# Mutating a minibinder against HARBI1

The target is the putative nuclease HARBI1 from Neoptera, possibly a single domain of it.

Target sequence: MVFITLRFLATGCFLQSVGDISGVDKSTTSRVITKVTRAIASLSKDFIKMPMGVEDRNSKAQGFYNICRFPRCIGAVDCTHVKIQSPGGANAENYRNRKGFFSFNVQAICDSDLKISNIVCRWPGSTHDSMIFRNSRVKAEFENGVYGNNLLLGDSGYGVKPYLITPLANPTTRAENLFNEAQIRTRNPIERCFGVLKRRFPILATGIRLNVDKVEAIEV

Starting binder, 87 residues: MDEDEEEVEEILERYFRKDDPSIQEIFVIFVMFEAILDSSRELAERLARRMKEYLERQAEDGDEETREFAREVYDIMLDRLRRRERR

Predicted structure:
Amino acid sequence: MVFITLRFLATGCFLQSVGDISGVDKSTTSRVITKVTRAIASLSKDFIKMPMGVEDRNSKAQGFYNICRFPRCIGAVDCTHVKIQSPGGANAENYRNRKGFFSFNVQAICDSDLKISNIVCRWPGSTHDSMIFRNSRVKAEFENGVYGNNLLLGDSGYGVKPYLITPLANPTTRAENLFNEAQIRTRNPIERCFGVLKRRFPILATGIRLNVDKVEAIEV
Amino acid sequence: MDEDEEEVEEILERYFRKDDPSIQEIFVIFVMFEAILDSSRELAERLARRMKEYLERQAEDGDEETREFAREVYDIMLDRLRRRERR
């Protein structure tokens, strides 16, 4: 189940990005990505969900509270780079990240049990984490009250919001340092989730080596 | 102990001087409360009292989401203080 769910996640996210990627080769590549990800996305909708009702959200919040007593947290959000071959074309450099390799920048939210609740993988590797979140459906849902007064935890690369708590930039007291330590420990599940994901699917760490034009032929 | 008292006073002055603390600052207060509860119940109660005073102020322009979060934190503080008493 975990392997099947993780494969669907990686592939399903490419479907969501087909119509939104501007400047990418519009021809065969878009159609290929659409066909493959459509077939797999139909299966992923049942497994990757943010907590829906009050009871479900409270259960998720209890899990995070048990780590370092952060109340109301229902998810830890972070991004990871999934290495790809250069896509070629005029906009290939949009996919080069700060470490110099080509990638997709993939955002995920997980619960305290390392289960993925939400994923966005339509953004080129040069895209900053906060921009991905700013343009995500989950951000809109938080701001429209879908998750009540529940919170996400993110790293300092996200902007702090009433619903998205990040570490303090310049802690000066012991309490402020303890807050940052607790915040980082409570977010640890998302880092562990990415670690498990890349160990189980080494291609996500070592890079997708296939030509973009032939992506539809690969089932991982 | 004297270092804890100085830190409590510093945090309370800095965070409540601005009228409304942020959600991060409320979390910092809670972390401090948990860190000192075992060593100084009196200082922990001082933190809880300042949170209560913040919640009792009427803030017509206040951030309702932040105040709701502070109320939840205060309820946790009270529960923790009660559990300490029974021991």
């Amino acid at each position: 189940m975990v392997f099947i769910t993780l494969r669907f996640l990686a592939t399903g996210c490419f479907l969501q990005s087909v119509g939104d990627i501007s400047g990418v080769d519009k021809s065969t590549t878009s159609r290929v990505i659409t066909k493959v990800t459509r077939a797999i996305a139909s299966l992923s909708k049942d497994f990757i969900k943010m907590p829906m009702g009050v009871e479900d959200r409270n259960s998720k919040a209890q899990g995070f509270y048990n780590i370092c007593r952060f109340p109301r947290c229902i998810g830890a959000v972070d991004c990871t780079h999934v290495k790809i071959q250069s896509p070629g074309g005029a906009n290939a450099e949009n996919y080069r990240n700060r470490k110099g390799f080509f990638s997709f920048n993939v955002q995920a939210i997980c619960d305290s049990d390392l289960k993925i609740s939400n994923i966005v993988c339509r953004w080129p590797g040069s895209t900053h984490d906060s921009m991905i979140f700013r343009n995500s459906r989950v951000k809109a849902e938080f701001e429209n009250g879908v998750y009540g007064n529940n919170l996400l935890l993110g790293d300092s690369g996200y902007g702090v919001k009433p619903y998205l708590i990040t570490p303090l930039a310049n802690p000066t007291t012991r309490a402020e340092n303890l807050f940052n330590e607790a915040q980082i420990r409570t977010r640890n599940p998302i880092e562990r989730c990415f670690g498990v994901l890349k160990r189980r699917f080494p291609i996500l760490a070592t890079g997708i080596r296939l030509n973009v034009d032939k992506v539809e032929a690969i089932e991982v | 102990m004297d270092e804890d008292e100085e830190e409590v006073e510093e945090i309370l002055e800095r965070y409540f001087r601005k009228d409304d603390p942020s959600i991060q600052e409320i979390f910092v207060i809670f972390v401090m409360f948990e860190a000192i509860l075992d060593s100084s119940r009196e200082l922990a109660e001082r933190l809880a009292r300042r949170m209560k005073e913040y919640l009792e102020r009427q803030a017509e322009d206040g951030d309702e989401e932040t105040r709701e979060f502070a109320r939840e934190v205060y309820d946790i503080m009270l529960d923790r203080l009660r559990r300490r008493e029974r021991r």

Every structure and effect on binding described here is a computational prediction rather than a measurement.

## Variant 1

Q: The binder gets tryptophan in place of both Glu7 and Gln24. Glu7, in helix 1, lies against the target's Thr173 and Arg174 and hydrogen-bonds to the backbone of Arg174 and Ala175. Gln24, in helix 2, touches the target's Val160, Leu168 and Phe179 and hydrogen-bonds to its Thr166 backbone. How does binding compare with the starting design?

A: It is predicted to be far worse, with no reliable docking. Bulky rings may disrupt either set of hydrogen bonds.

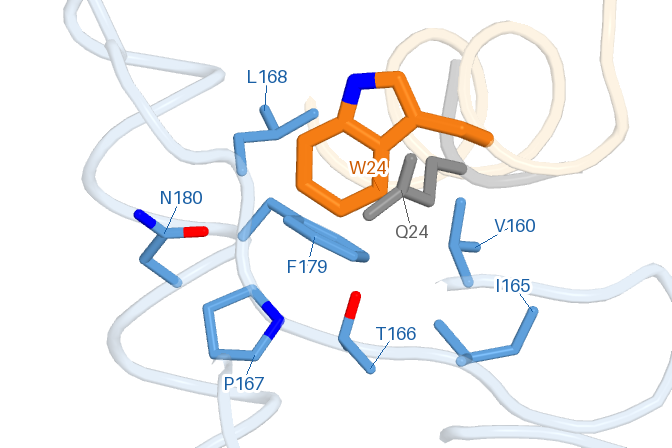
Tryptophan in place of Gln24 is overlaid on the earlier pose near Val160, Thr166, Leu168 and Phe179, with the old side chain gray, the new one orange and target residues blue. These views use one predicted model apiece and draw its polar contacts as dashes; a bond that most other predictions lack is treated as absent in the text.

## Variant 2

Q: The starting design remains the current lead. Would phenylalanine in place of Glu7, tyrosine in place of Ile23 and glutamate in place of Phe30 be a step backward? In helix 2, Ile23 rests on the target's Pro162 and Ile165, and Phe30 on its Arg69.

A: Yes, predicted binding worsens sharply. The complex is too uncertain to show which mutation is responsible.

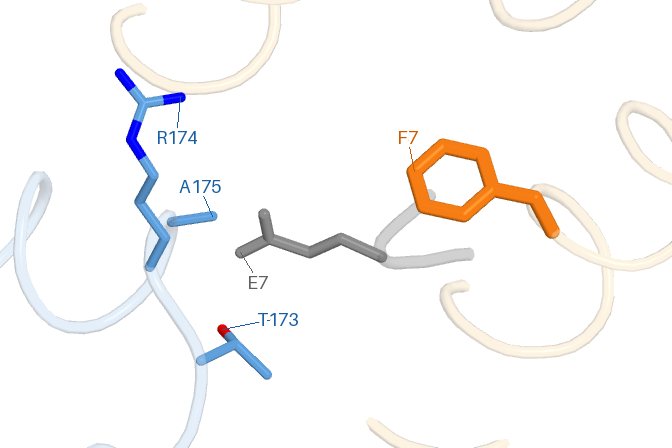
Phenylalanine in place of Glu7 is overlaid on the earlier pose beside the target's Thr173, Arg174 and Ala175.

## Variant 3

Q: Glu34, in helix 2, makes no consistent contact with the target. Would leucine in its place hurt binding?

A: Yes, it is predicted to hurt badly, leaving the binder's placement unresolved. The contacts do not explain this.

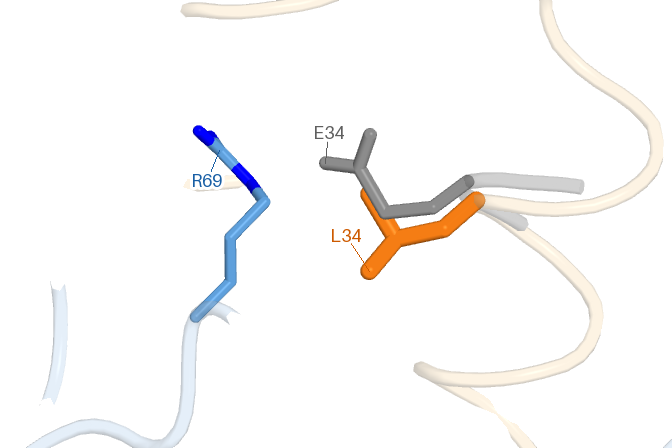
Leucine in place of Glu34 is overlaid on the earlier pose near the target's Arg69.

## Variant 4

Q: Arg14, in helix 1, hydrogen-bonds to the target's Thr172 and forms a salt bridge with its Glu176. Does aspartate in place of Arg14, with valine in place of Ile23 and tryptophan in place of Glu34, leave binding intact?

A: No, modelled binding is severely impaired and no dependable pose emerges. An acid facing the target's Glu176 could be repelled, though the other mutations may contribute.

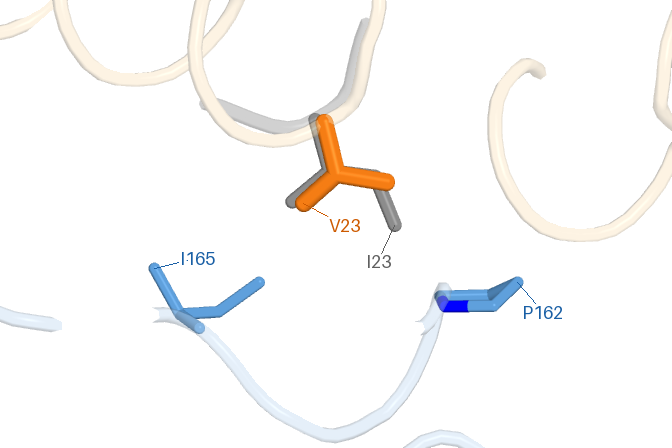
Valine in place of Ile23 is shown with the target's Pro162 and Ile165.

## Variant 5

Q: Is glutamate alone in place of Ile23, which covers the target's Pro162 and Ile165, harmful or helpful?

A: Very harmful, by prediction, with no settled binding mode. Burying a charge on this nonpolar patch would probably cost hydration without supplying a partner.

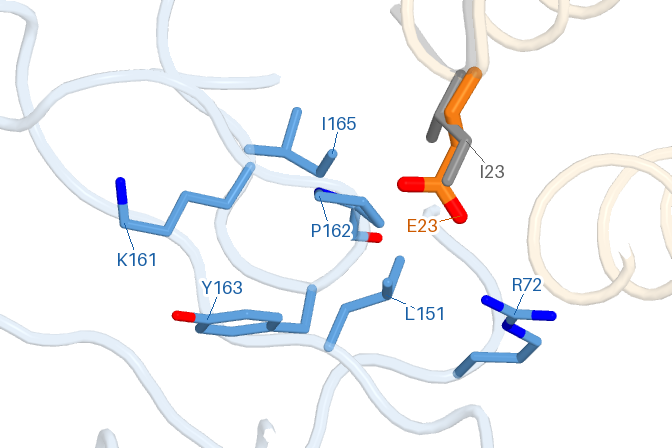
Glutamate in place of Ile23 is overlaid on the earlier pose near the target's Leu151, Pro162 and Ile165.

## Variant 6

Q: Glu7 sits by the target's Arg174, and Arg80, in helix 4, lies near the target's like-charged Arg69. With arginine in place of Glu7 and glutamine in place of Arg80, how does the binder compare with the current lead?

A: It is expected to bind far worse, and its position is uncertain. One possible repulsion may simply be traded for a more damaging one at the target's Arg174.

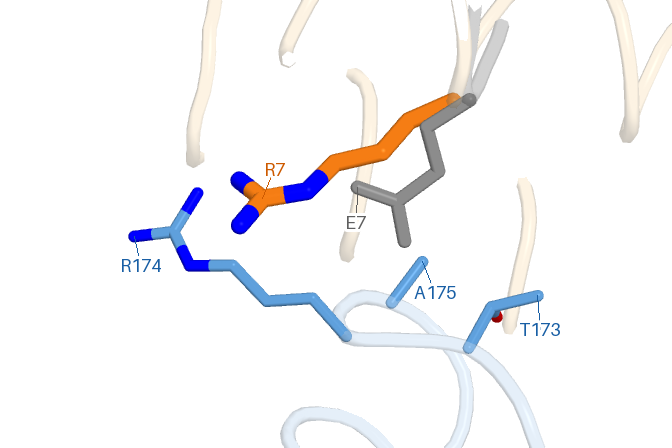
Arginine in place of Glu7 is overlaid on the earlier pose beside the target's Thr173, Arg174 and Ala175.

## Variant 7

Q: Would tyrosine alone in place of Glu7, which bonds to the target's backbone at Arg174 and Ala175, be a step backward?

A: Yes, a large one in the prediction, without a credible complex. A neutral ring is probably a poor substitute for a carboxylate, which readily accepts backbone hydrogen bonds.

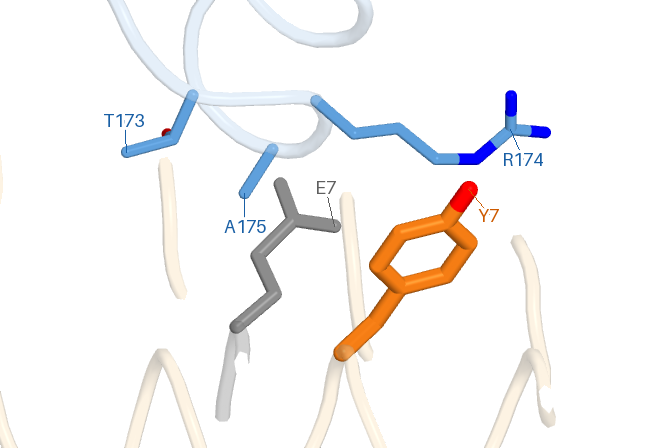
Tyrosine in place of Glu7 is shown with the target's Thr173, Arg174 and Ala175.

## Variant 8

Q: Would glutamate in place of Gln24, partner of the target's Thr166 backbone, hurt binding?

A: Yes, the computed loss is large and the docking unreliable. Glutamate has nearly the same shape but lacks the amide hydrogen-bond donor, and its charge may be unwelcome beside the target's Val160 and Leu168.

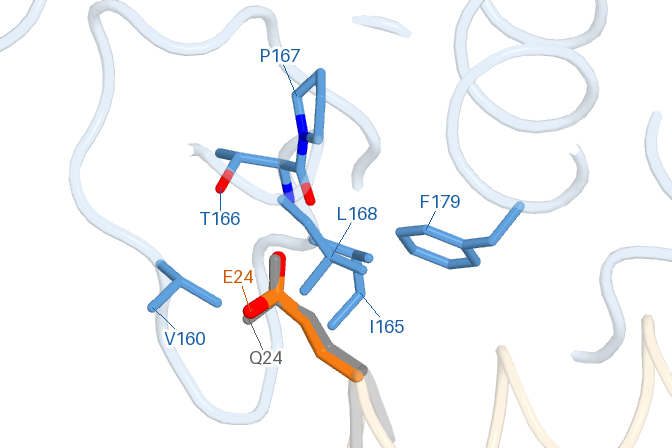
Glutamate in place of Gln24 is overlaid on the earlier pose near the target's Val160, Thr166 and Leu168.

## Variant 9

Q: Glu10, in helix 1, only grazes the target's Thr173, and Glu34 has no regular partner. Does arginine in place of Glu10, with valine in place of Glu34, leave binding intact?

A: No, predicted binding drops steeply, with no clear pose. Both mutations remove negative charge, but such sparse contacts offer no firm explanation.

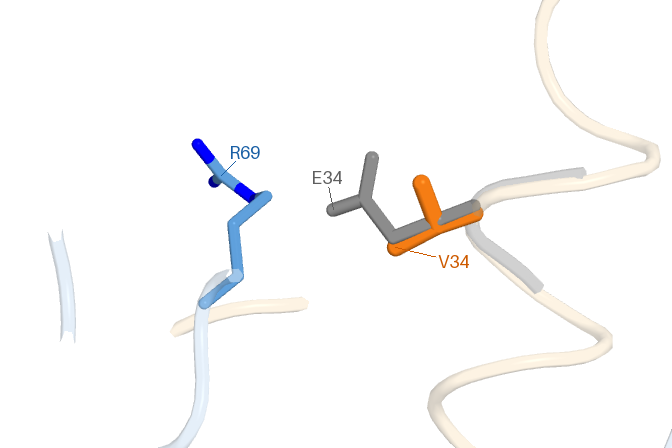
Valine in place of Glu34 is overlaid on the earlier pose near the target's Arg69.

## Variant 10

Q: Ile11, in helix 1, leans on the target's Thr173 and Glu176, and Ile23 on its Pro162 and Ile165. Is histidine in place of Ile11, with leucine in place of Ile23, harmful or helpful?

A: Harmful, as modelled, though less so than the preceding variants. The pose is uncertain, and either histidine's polarity or leucine's different branching could spoil the fit.

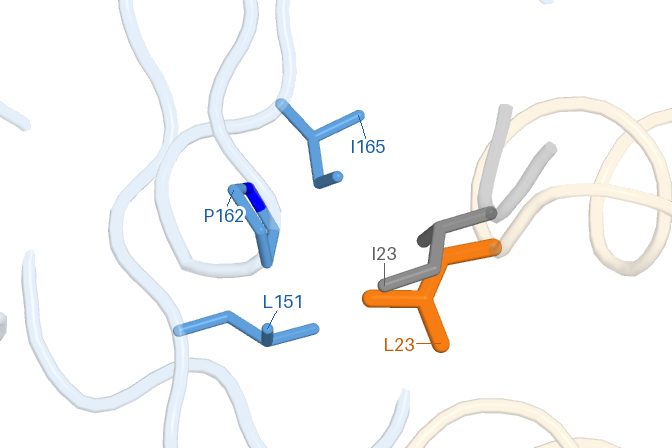
Leucine in place of Ile23 is shown with the target's Leu151, Pro162 and Ile165.

## Variant 11

Q: With aspartate in place of Glu7, which contacts the target from Thr173 to Ala175, how does the binder compare with the current lead?

A: It is predicted to bind better and becomes the current lead. Asp7 gives up the backbone hydrogen bonds but lies against the target's Arg174 and forms a salt bridge with it. The binder's Glu10 now rests on the target's Thr173, while Ile11 shifts from Thr173 to Ala175. The shorter acid seems to place its charge better, suggesting that charge matters more here than those backbone bonds.

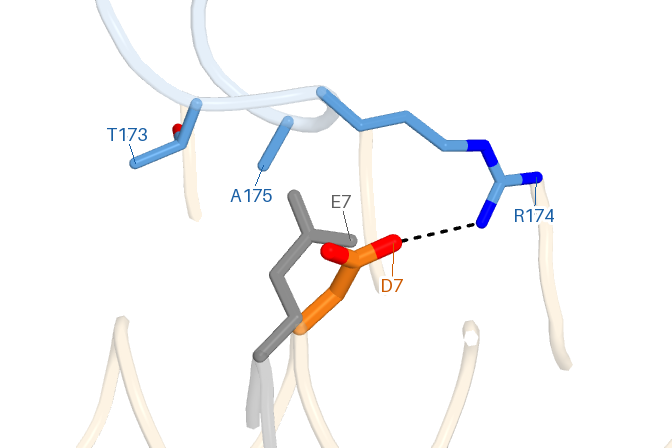
Aspartate in place of Glu7 is shown with the target's Thr173, Arg174 and Ala175.

## Variant 12

Q: In the current lead, Gln24 still touches the target's Val160 and Leu168 and bonds to its Thr166 backbone. Would asparagine in its place be a step backward?

A: Yes, expected binding falls sharply, with no trustworthy pose. The amide survives but may no longer reach the backbone. Alongside variant 8, this suggests that both length and chemistry matter.

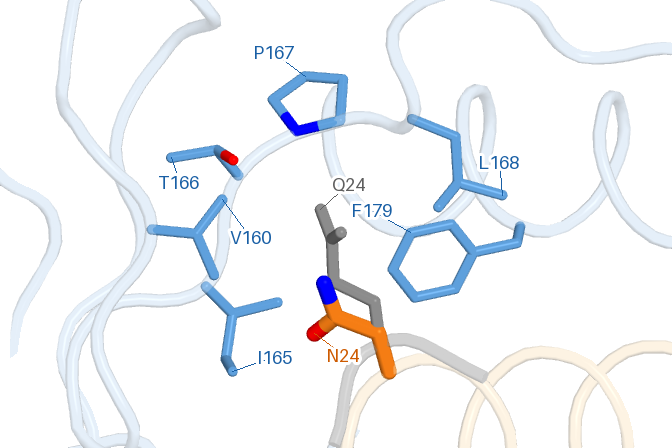
Asparagine in place of Gln24 is shown with the target's Val160, Thr166 and Leu168.

## Variant 13

Q: Arg14 holds the target's Thr172 and Glu176, Ile23 covers its Pro162 and Ile165, and Glu34 now brushes its Arg69. Would methionine in place of Arg14, alanine in place of Ile23 and isoleucine in place of Glu34 hurt binding?

A: Yes, they are predicted to hurt greatly, and docking is unresolved. Methionine cannot form the salt bridge and alanine offers less nonpolar surface, but the effects cannot be separated.

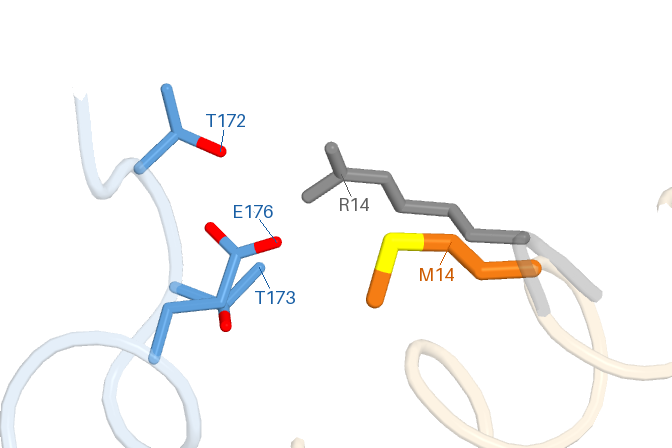
Methionine in place of Arg14 is overlaid on the earlier pose near the target's Thr172 and Glu176.

## Variant 14

Q: Tyr15, in helix 1, touches and hydrogen-bonds to the target's Glu176. Phe30 lies on the target's Arg69 and Pro71, with Arg80 also near Arg69. Does isoleucine in place of Tyr15, with aspartate in place of Phe30 and tryptophan in place of Arg80, leave binding intact?

A: No, computed binding is far weaker, with no convincing complex. Losing the tyrosine hydroxyl or the phenylalanine ring could each matter, as could the added bulk.

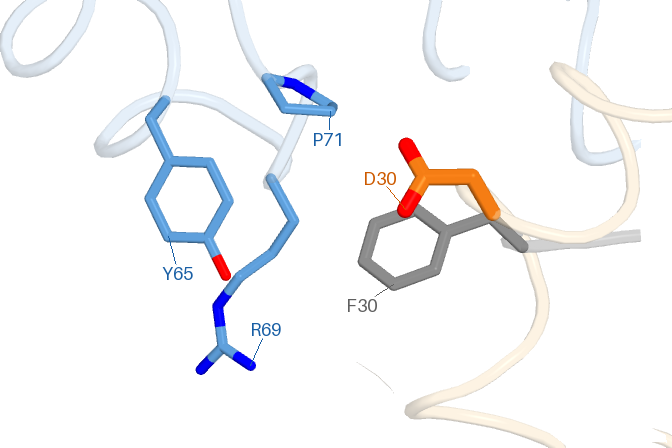
Aspartate in place of Phe30 is overlaid on the earlier pose near the target's Tyr65, Arg69 and Pro71.

## Variant 15

Q: In helix 4, Glu68 has no steady partner in the current lead, and Ile76 touches the target's Pro71. Is serine in place of Glu68, with leucine in place of Ile76, harmful or helpful?

A: Helpful, by prediction, and both mutations join Asp7 in the current lead. Ser68 hydrogen-bonds to the target's Arg72, and Leu76 reaches its Tyr65 as well as Pro71, although the binder's Tyr15 loses its packing against the target's Glu176. The new bond, the wider nonpolar contact or both may explain the gain.

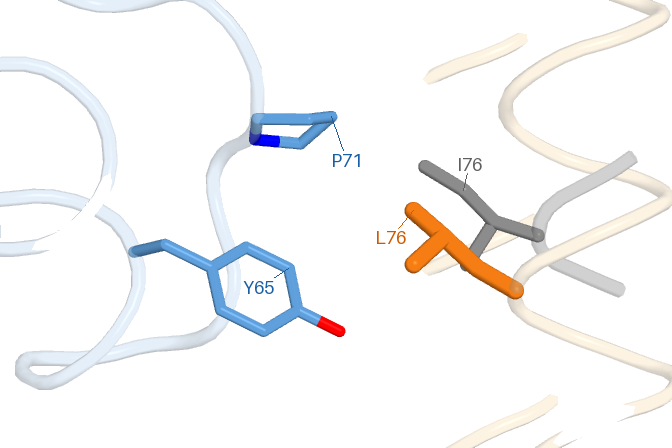
Leucine in place of Ile76 is shown with the target's Tyr65 and Pro71.

## Variant 16

Q: With tryptophan in place of Asp7, the salt-bridge partner of the target's Arg174, how does the binder compare with the current lead?

A: It is predicted to bind far worse and has no well-defined pose. As with tyrosine in variant 7, a ring apparently cannot stand in for the acid.

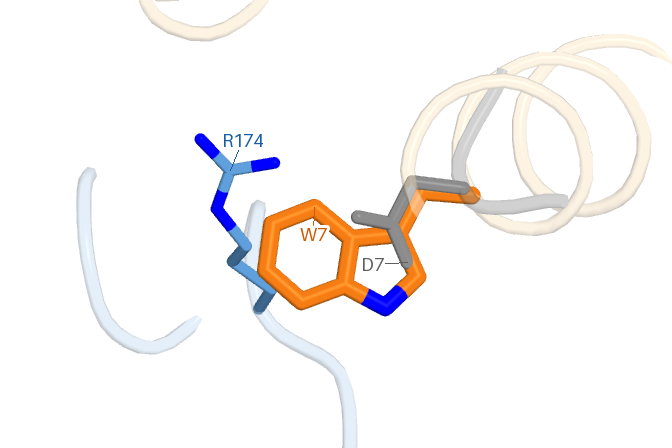
Tryptophan in place of Asp7 is overlaid on the earlier pose beside the target's Arg174.

## Variant 17

Q: Val28, in helix 2, sits against the target's Ala175, Glu176 and Phe179, and Glu34 now rests on its Arg69. The binder's Phe69, in helix 4, touches the target's Pro71 and Arg72. Would lysine in place of both Val28 and Glu34, with leucine in place of Phe69, be a step backward?

A: Yes, modelled binding worsens greatly and the placement is doubtful. Lys28 may bury a charge and Lys34 may repel the target's Arg69, but no mutation is isolated.

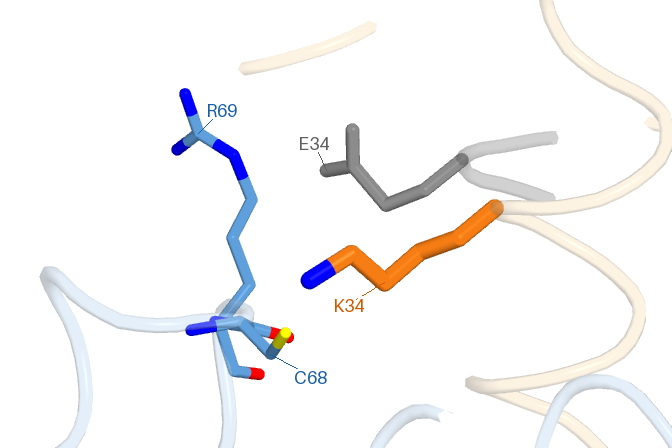
Lysine in place of Glu34 is overlaid on the earlier pose near the target's Cys68 and Arg69.

## Variant 18

Q: Val31, in helix 2, meets the target's Leu178 and Phe179. In helix 4, Glu65 skims the target's Arg72, while Phe69 touches its Pro71 and Arg72. Would isoleucine in place of Val31, methionine in place of Glu65 and leucine in place of Phe69 hurt binding?

A: No, they are predicted to help, and all three enter the current lead. Ile31 adds the target's Ala182 to its contacts, Met65 settles on the target's Asn149 and Pro162, and Leu69 keeps only Arg72. The binder's Ser68 gains a hydrogen bond to the target's Asn149 and, through its own backbone, another to Arg72. Fuller packing may explain the shared gain. Leu69 is tolerated here, which points toward the lysines in variant 17.

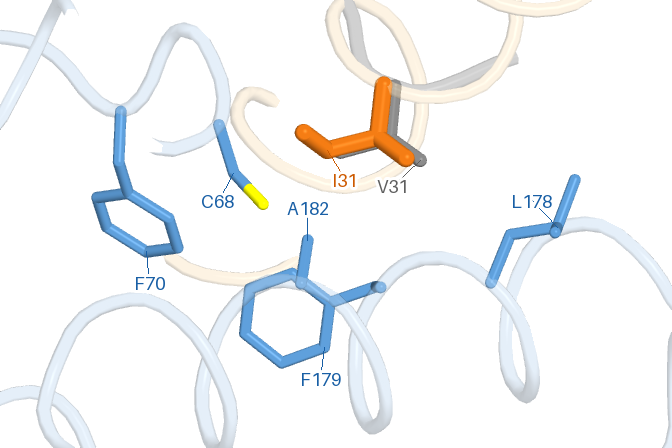
Isoleucine in place of Val31 is shown with the target's Leu178, Phe179 and Ala182.

## What the predictions favor

Variant 18 is the best design overall, carrying Asp7, Ile31, Met65, Ser68, Leu69 and Leu76. Its interface is modelled with confidence, and it is predicted to bind far better than the starting design.

Final sequence: MDEDEEDVEEILERYFRKDDPSIQEIFVIFIMFEAILDSSRELAERLARRMKEYLERQAEDGDEMTRSLAREVYDLMLDRLRRRERR

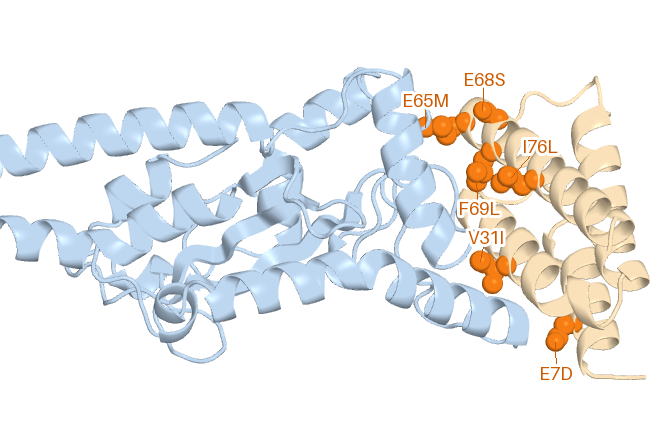
The final complex shows the target in pale blue and the binder in pale orange, with side chains that differ from the start as orange spheres.

On helix 1, the predictions favor matched charges: a short acid at position 7 for the target's Arg174, which the binder's Asp4 also engages, and Arg14 and Tyr15 for the target's Glu176.

Helix 2 supplies the nonpolar center. Ile23 covers the target's Pro162 and Ile165, Phe27, Val28 and Ile31 gather around its Phe179, and Phe30 meets its Tyr65, Arg69 and Pro71. Phe27 is never mutated, so its importance is inferred from contacts. Position 24 favors glutamine's full-length amide for the target's Thr166 backbone.

On helix 4, the favored combination has flexible or aliphatic side chains at 65, 69 and 76, with Ser68 and Glu72 bonding to the target's Arg72. The mutations here are supported only in groups.

Single mutations argue against large aromatics at 7, an acid at 23, an acid or shorter amide at 24, and leucine at 34. Every variant that replaces Ile23 or Glu34 is predicted to bind worse, so both are best kept, even though Glu34 looks unengaged at the start.